The target is an HPt domain-containing protein from Bdellovibrionota.

Target sequence: MLILIFTRSTPISSLKNIPEELLPLIPGYLENRSKELLELRSLVSSNDLEGIKKIGHKLAGNAGSYGLPELGAIGAKLEESVIMDNINSLLNEYESLLKNYQEDISKL

Starting binder sequence: SKIEKAIRAEIVKQSNIQIKKLKKLVKESDDDETIKLMKHIIKLFKKLRKAAKKGGPVDKLVYRAQRALNLFQNGVDDAAKYNAN

Structure prediction before any mutation:
Amino acid sequence: MLILIFTRSTPISSLKNIPEELLPLIPGYLENRSKELLELRSLVSSNDLEGIKKIGHKLAGNAGSYGLPELGAIGAKLEESVIMDNINSLLNEYESLLKNYQEDISKL
Amino acid sequence: SKIEKAIRAEIVKQSNIQIKKLKKLVKESDDDETIKLMKHIIKLFKKLRKAAKKGGPVDKLVYRAQRALNLFQNGVDDAAKYNAN
């Protein structure tokens, strides 16, 4: 008999810890991040490293204050990154986090 | 009543301190998202200050304003780890 040990890897990033008083700001913040992800992908296509660093810097500076520190970490990595393949991997991570946050929003 | 009056006066004083600090940070910030957040927290403290002055209930408003400020401060501390320029 095979026993399948199923390790649950639930989303680490969760809106659970965000004070109720800040929740009204979160949908707009996330929508701006979704637009910013599209801008970042465009900047990758045009090889605009300076534009990517500027967005990364701002994301690193504000995401933790909204209770989304994992986005802040991605911003910091974007700010340091110079290789487009590495940046694309970070943008895939960014997209995945936004998807999880949007699912959490829909449950409120 | 004497104790309640003193507690309300302290709430007004502390709300004024936090509003002043946050307004200064708004003027120094060039990040629209951080400005929106700080302005929201200012509104929470203004609501608390108003309730304290008018004799309305304050306990939930104190809790709400403090939670929002604590999250903001934690985020500022996290951002400092990235050595933002």

Every structure and binding effect described here is computed, and however plausible, none has been measured.

Is the D31Q/Y82Q variant predicted to be worse at binding than the starting design? The binder's loop residue D31 hydrogen-bonds to target N62, and its Y82, in helix 3, rests against target A60, G72 and A76.

Prediction: Yes, much worse. Q31 only grazes target K58 and N62, and Q82 only grazes A60 and A76. Losing the hydrogen bond, the aromatic packing or both could be responsible. The starting design remains the running best.

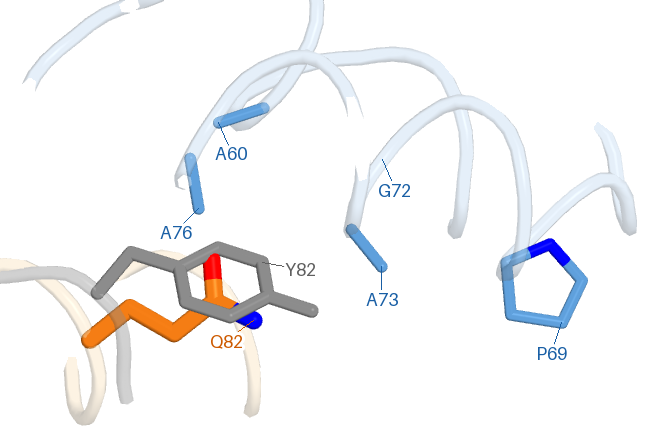
Y82Q beside target A60, P69, G72, A73 and A76, with the old side chain gray, the new one orange and target residues blue. These views use one predicted model apiece and draw its polar contacts as dashes; a bond that most other predictions lack is treated as absent in the text.

Does K81W make the binder–target association less stable? The binder's K81, in helix 3, has no lasting contact with the target.

Prediction: No, stability is about the same. W81 finds no steady partner either, which probably explains the indifference. The mutation is not kept.

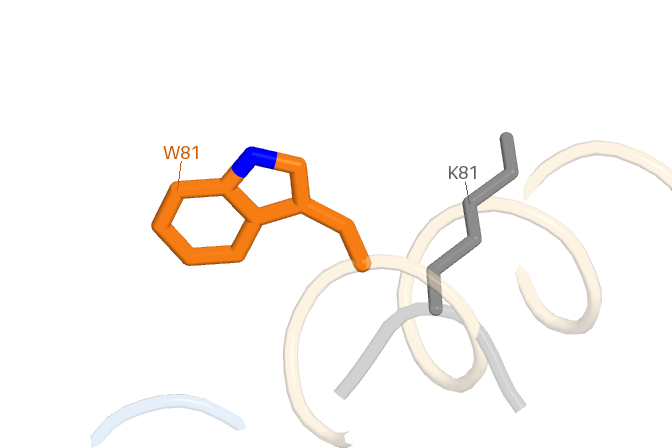
K81W, with no target residue close enough to draw.

Does L37V help or hurt? The binder's L37, in helix 2, lies against target L22, S65 and Y66.

Prediction: Neither. The smaller valine keeps S65 and Y66 but loses L22. Binder E33 adds a hydrogen bond to target Y66 and binder L71 reaches target I18 and Y66, perhaps compensating. L37 stays.

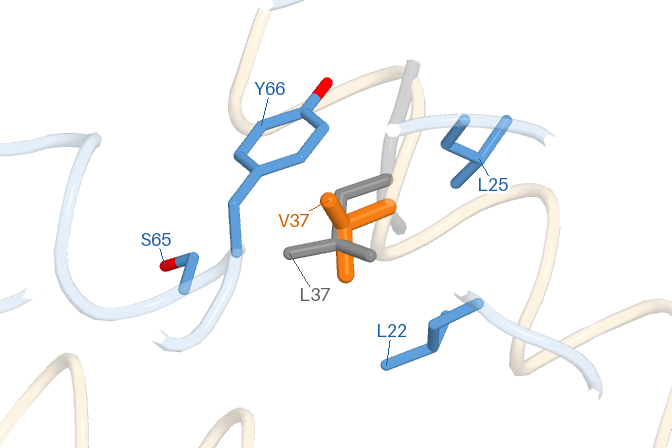
L37V with target L22, L25, S65 and Y66.

Is E33K/F72L predicted to bind weaker than the running best, or stronger? The binder's E33, in helix 2, forms a salt bridge with target R33, a hydrogen bond to N32 and a backbone hydrogen bond with Y66, and also touches Y29 and N62. Binder F72, in helix 3, brushes target S65.

Prediction: Much weaker, most likely. No reliable bound arrangement emerges. A lysine facing target R33 would turn attraction into repulsion, though this step cannot clear F72L. Both are dropped.

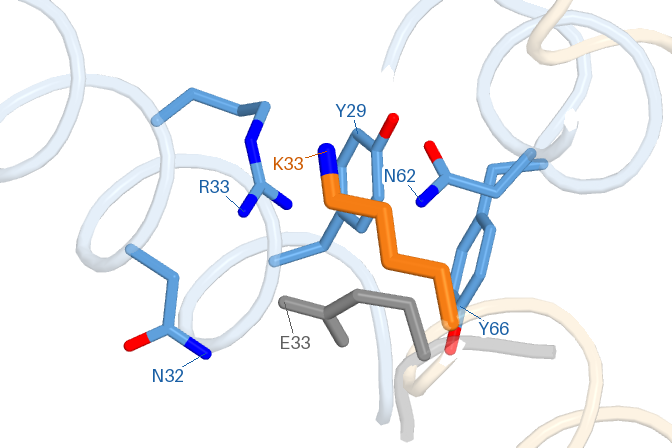
E33K laid onto the earlier design's pose, with target Y29, N32, R33, N62 and Y66.

What does L37F/N85T do to binding? Binder L37 meets target L22, S65 and Y66, while N85, at the binder's tail, has no steady partner.

Prediction: It impairs binding. F37 keeps the same neighbors and T85 stays free, but the binder shifts. It gains contacts with target K58 and A73 while losing some packing against L22, Y66 and G67. The ring may be too bulky here, although it is not tested alone. Neither mutation is kept.

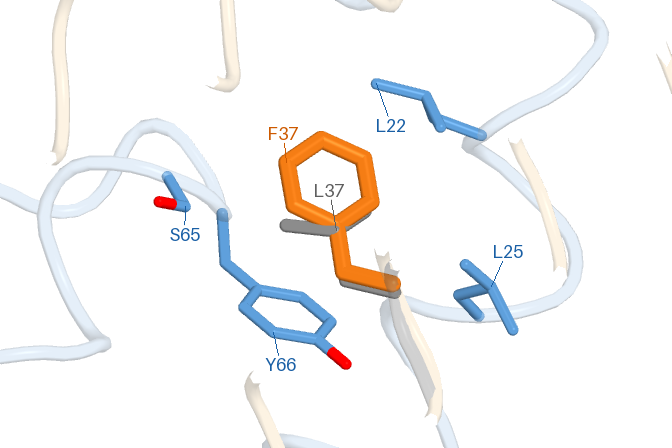
L37F with target L22, L25, S65 and Y66, the old binder laid onto the new pose.

Does D31F represent an improvement in modelled binding? It replaces the binder's loop aspartate that hydrogen-bonds to target N62.

Prediction: No, a large regression, with no dependable docking position. Phenylalanine cannot make that side-chain bond. Together with the D31Q/Y82Q result, this suggests that the site wants a short polar group. D31 stays.

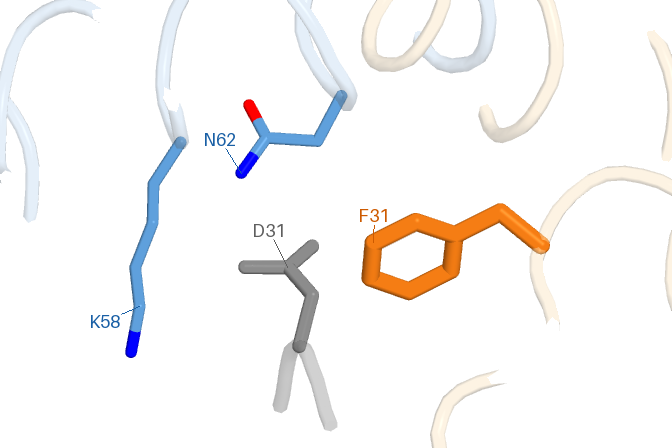
D31F laid onto the earlier design's pose, with target K58 and N62.

Is A84Q expected to be worse at binding than the running best? The binder's A84, at the end of helix 3, makes no regular target contact.

Prediction: No, it is equivalent. Q84 also stays clear of the target, so it probably has little to affect. It is not adopted.

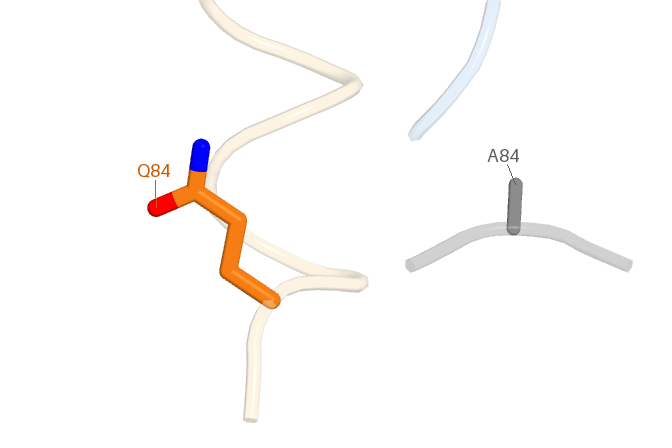
A84Q, the old binder laid onto the new pose, with no target residue close enough to draw.

Does F72R/A84S make the association less stable? Binder F72 lightly touches target S65, and binder A84 is away from the interface.

Prediction: No, stability is about the same. R72 makes a backbone hydrogen bond with S65, and S84 stays free. The binder shifts, gaining a salt bridge from its D77 to target R8 and packing against P11 and A73, but losing packing against L22 and G61. The exchanges appear to cancel, and the running best stands.

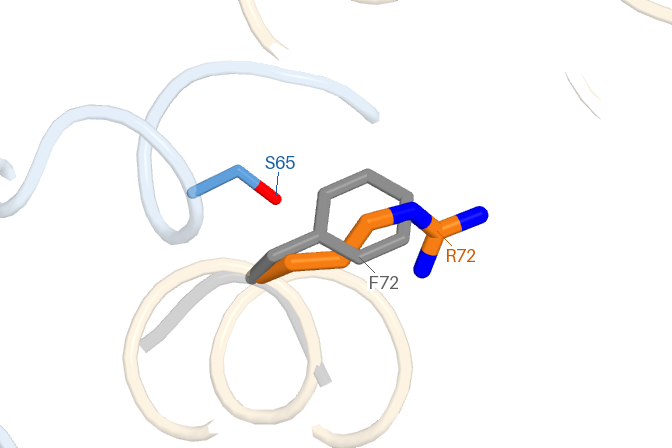
F72R with target S65, the old binder laid onto the new pose.

Does R64K/Y82N help or hurt? The binder's R64, in helix 3, lies against target E21 and forms a salt bridge with it. Binder Y82 covers target A60, G72 and A76.

Prediction: Neither. K64 still touches E21 without the bridge, and N82 merely skims target E79. The contacts do not explain why these losses cost so little, but they suggest that neither the bridge nor the ring is indispensable. The pair is not kept.

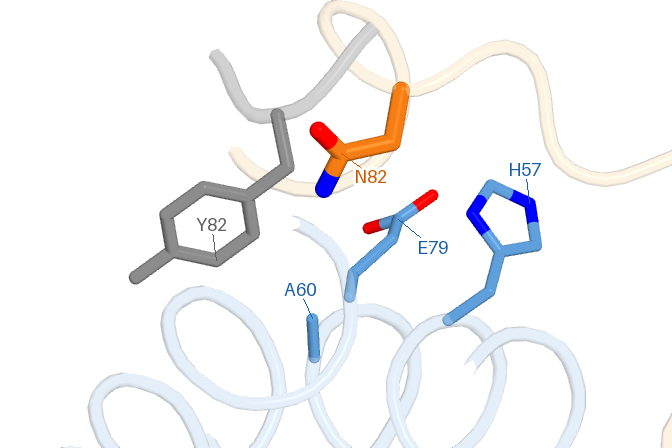
Y82N with target H57, A60 and E79, the old binder laid onto the new pose.

Is E33D expected to bind weaker than the running best, or stronger? Binder E33 bonds with target N32, R33 and Y66 and lies close to Y29 and N62.

Prediction: Stronger, most likely. D33 keeps the salt bridge and hydrogen bonds, but its packing narrows to Y29, and binder R64 loses its bridge to target E21. The shorter acid may hold the same bonds with less flexibility to give up. This variant becomes the running best.

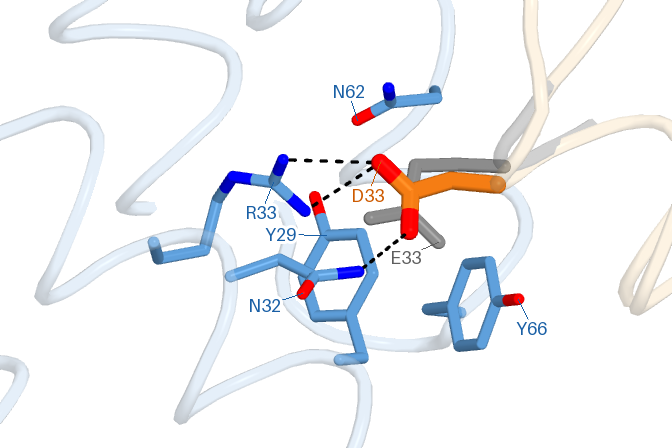
E33D with target Y29, N32, R33, N62 and Y66.

What does D33L/F72Y do to binding? Binder D33 engages target Y29, N32, R33 and Y66, and binder F72 now has a backbone hydrogen bond with target S65.

Prediction: It severely impairs binding, leaving no trustworthy pose. Leucine offers nothing to the charge of target R33. Since binder position 72 earlier tolerated arginine, the missing acid is the likelier cause, though it is not isolated. Both are discarded.

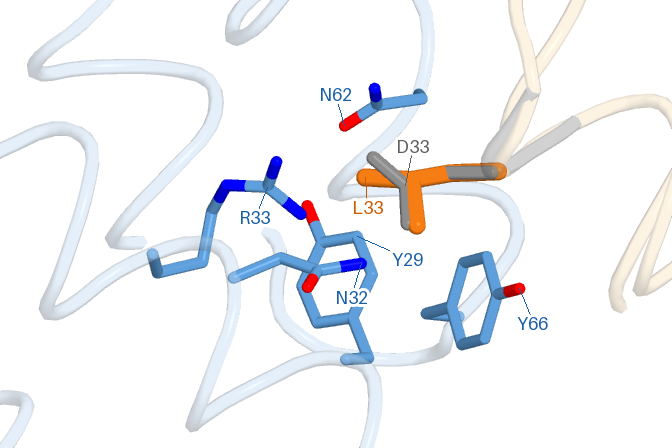
D33L laid onto the earlier design's pose, with target Y29, N32, R33, N62 and Y66.

Does R67Q/A79E represent an improvement in computed binding? In the binder's helix 3, R67 leans on target P19 and forms a salt bridge with E21, while A79 sits against target G61.

Prediction: No, a regression. Q67 keeps P19 but loses the bridge, E79 still meets target G61, and binder L71 adds contact with target S65. Either the lost charge pair or a bulky acid in a close-fitting spot could be the cost. Neither is retained.

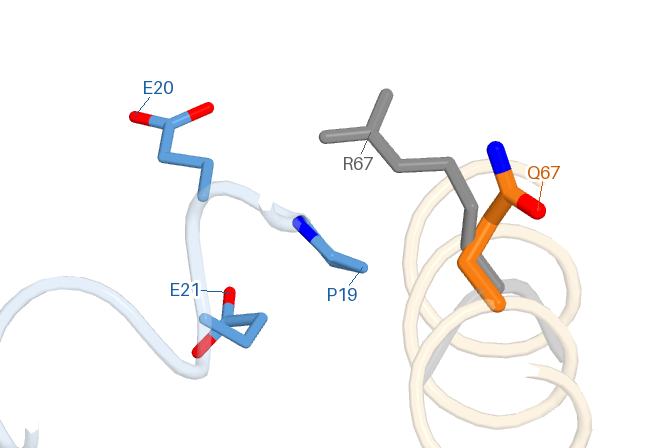
R67Q with target P19, E20 and E21.

Is Q73W/N83R predicted to be worse at binding than the running best? In the binder's helix 3, Q73 has no steady target partner and N83 just brushes target H57.

Prediction: No, it is better. R83 hydrogen-bonds to target H57, including its backbone, and forms a salt bridge with target E79. Binder Y82 adds contact with target A73. The arginine's reach is a plausible explanation, since W73 makes no lasting contact, but the mutations are not separated. Both enter the running best.

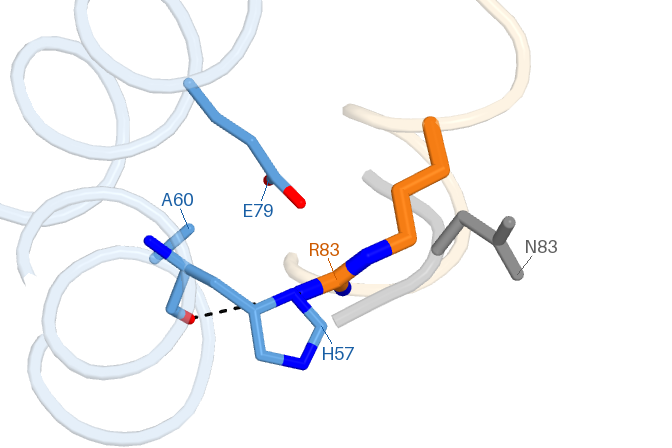
N83R with target H57, A60 and E79.

Does L44N/L71H make the association less stable? Binder L44, in helix 2, rests against target E21, and binder L71, in helix 3, nestles among target P19, L22 and G67.

Prediction: Yes, far less stable. N44 nearly loses E21. H71 keeps P19 and L22 and hydrogen-bonds to the G67 backbone, while binder R64 regains its bridge to E21. These polar gains apparently cannot replace the leucines' hydrophobic packing. Both leucines stay.

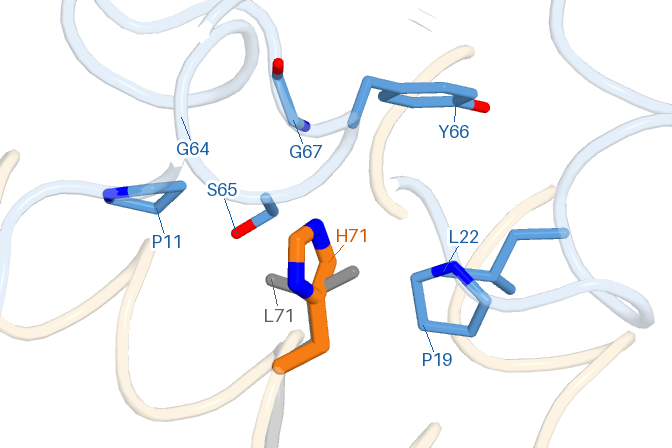
L71H with target P11, P19, L22, G64, S65, Y66 and G67, the old binder laid onto the new pose.

Does G75A/R83K help or hurt? Binder G75, in helix 3, skims target G64 and S65, and binder R83 bonds with target H57 and E79.

Prediction: It hurts. A75 presses against G64 and S65, while K83 loses the arginine's bonds. Binder F72 loses its hydrogen bond with target S65, and binder Y82 slips off target A60 and G72. The added methyl may wedge the helix outward, or lysine may be a poor substitute. Neither is kept.

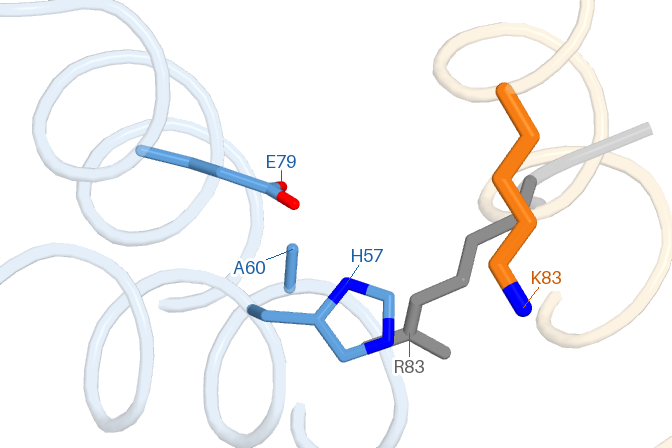
R83K with target H57, A60 and E79.

Is D78L/K81W predicted to bind weaker than the running best, or stronger? In the binder's helix 3, D78 grazes target P69 and K81 has no steady contact.

Prediction: Stronger, most likely. L78 lightly touches target G64 and P69, and W81 remains free. Such sparse contacts explain little, though leucine may suit this uncharged surface better than an acid. K81W alone was neutral in the starting design, which tentatively points to D78L. Both join the running best.

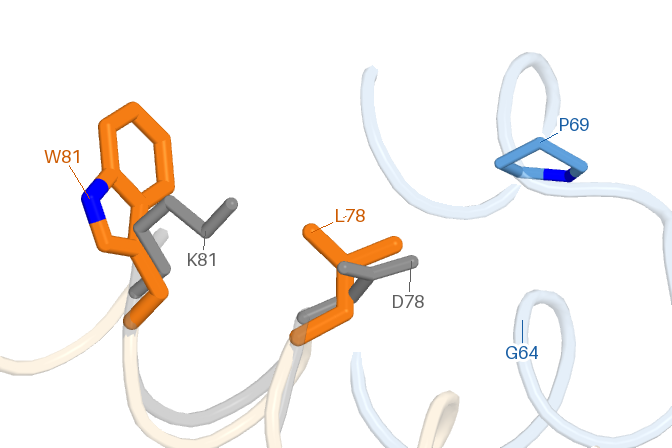
D78L/K81W with target G64 and P69.

What does L71R/A79P do to binding? Binder L71 fits against target P19, L22 and G67, and binder A79 against target G61.

Prediction: It greatly impairs binding. R71 touches target P19 and S65 but loses L22 and G67. P79 leaves the target, and binder Y82 loses its packing against target G72 and A76 and its hydrogen bond to the A73 backbone. Proline probably distorts helix 3, and a charge may sit badly in the nonpolar patch. Both are rejected.

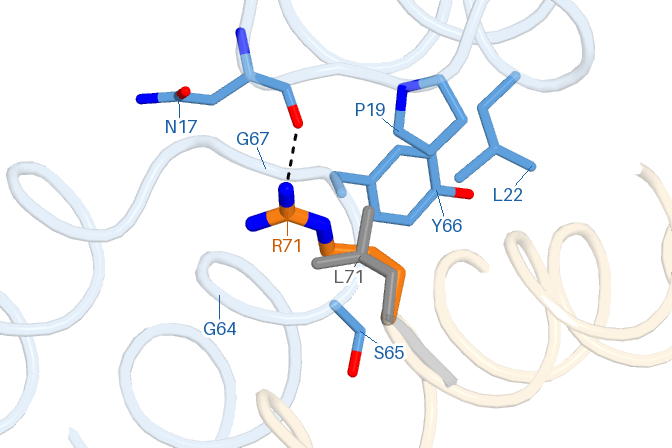
L71R with target N17, P19, L22, G64, S65, Y66 and G67.

Does L44F represent an improvement in modelled binding? Binder L44 lies against target E21.

Prediction: No, a regression. F44 still meets E21, and binder R64 even regains its salt bridge there, so the contacts do not explain the decline. The ring may simply fit less well. L44 stays.

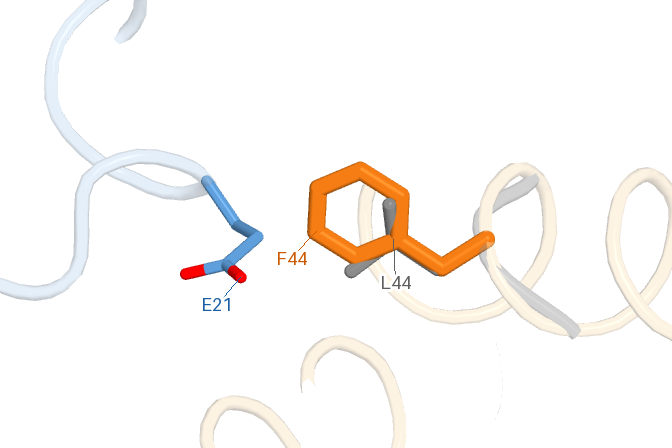
L44F with target E21, the old binder laid onto the new pose.

Is A68H/L78D expected to be worse at binding than the running best? In the binder's helix 3, A68 just touches target E21 and L22, and L78 skims target G64 and P69.

Prediction: Yes, much worse. H68 pushes against L22, and D78 grazes only P69. Binder L71 loses target L22, and the bridge to target E21 passes from binder R67 to R64. Histidine may crowd this patch, and restoring the aspartate may undo an earlier gain. Neither is carried forward.

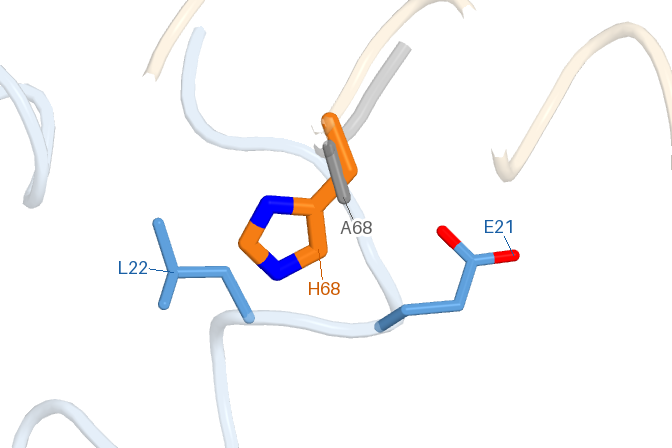
A68H with target E21 and L22.

The best design overall carries E33D/Q73W/D78L/K81W/N83R and is predicted to bind far better than the starting design, with a confidently modelled interface.

Final binder sequence: SKIEKAIRAEIVKQSNIQIKKLKKLVKESDDDDTIKLMKHIIKLFKKLRKAAKKGGPVDKLVYRAQRALNLFWNGVDLAAWYRAN

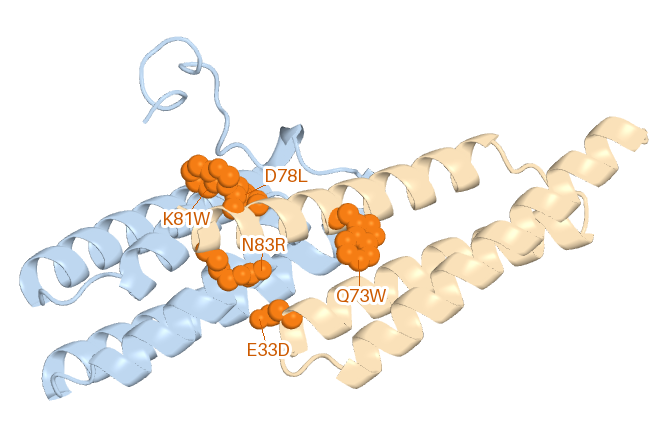
The final complex, with the target pale blue, the binder pale orange and side chains that differ from the start as orange spheres.

The predictions favor a binder with short acids at positions 31 and 33: D31 for target N62, and D33 for target N32 and R33. Beside them, they favor moderate aliphatic side chains, with leucine or valine at binder position 37 against target S65 and Y66, L44 against target E21, and L71 against target P19, L22 and G67. Binder R67 pairs with target E21, and binder H40, never varied, bonds to that residue's backbone.

Along the binder's helix 3, small residues at 68, 75 and 79 and leucine at 78 appear preferable, though all were tested in paired mutations. Binder Y82 covers target A60, G72, A73 and A76 but seems replaceable. Binder R83 arrives with a predicted gain, yet its bonds to target H57 and E79 are not steady in the final model.

The predictions argue against removing the acid at binder position 31 or 33, placing phenylalanine at 37 or 44, putting polar or charged groups at 44 or 71, and introducing proline into helix 3.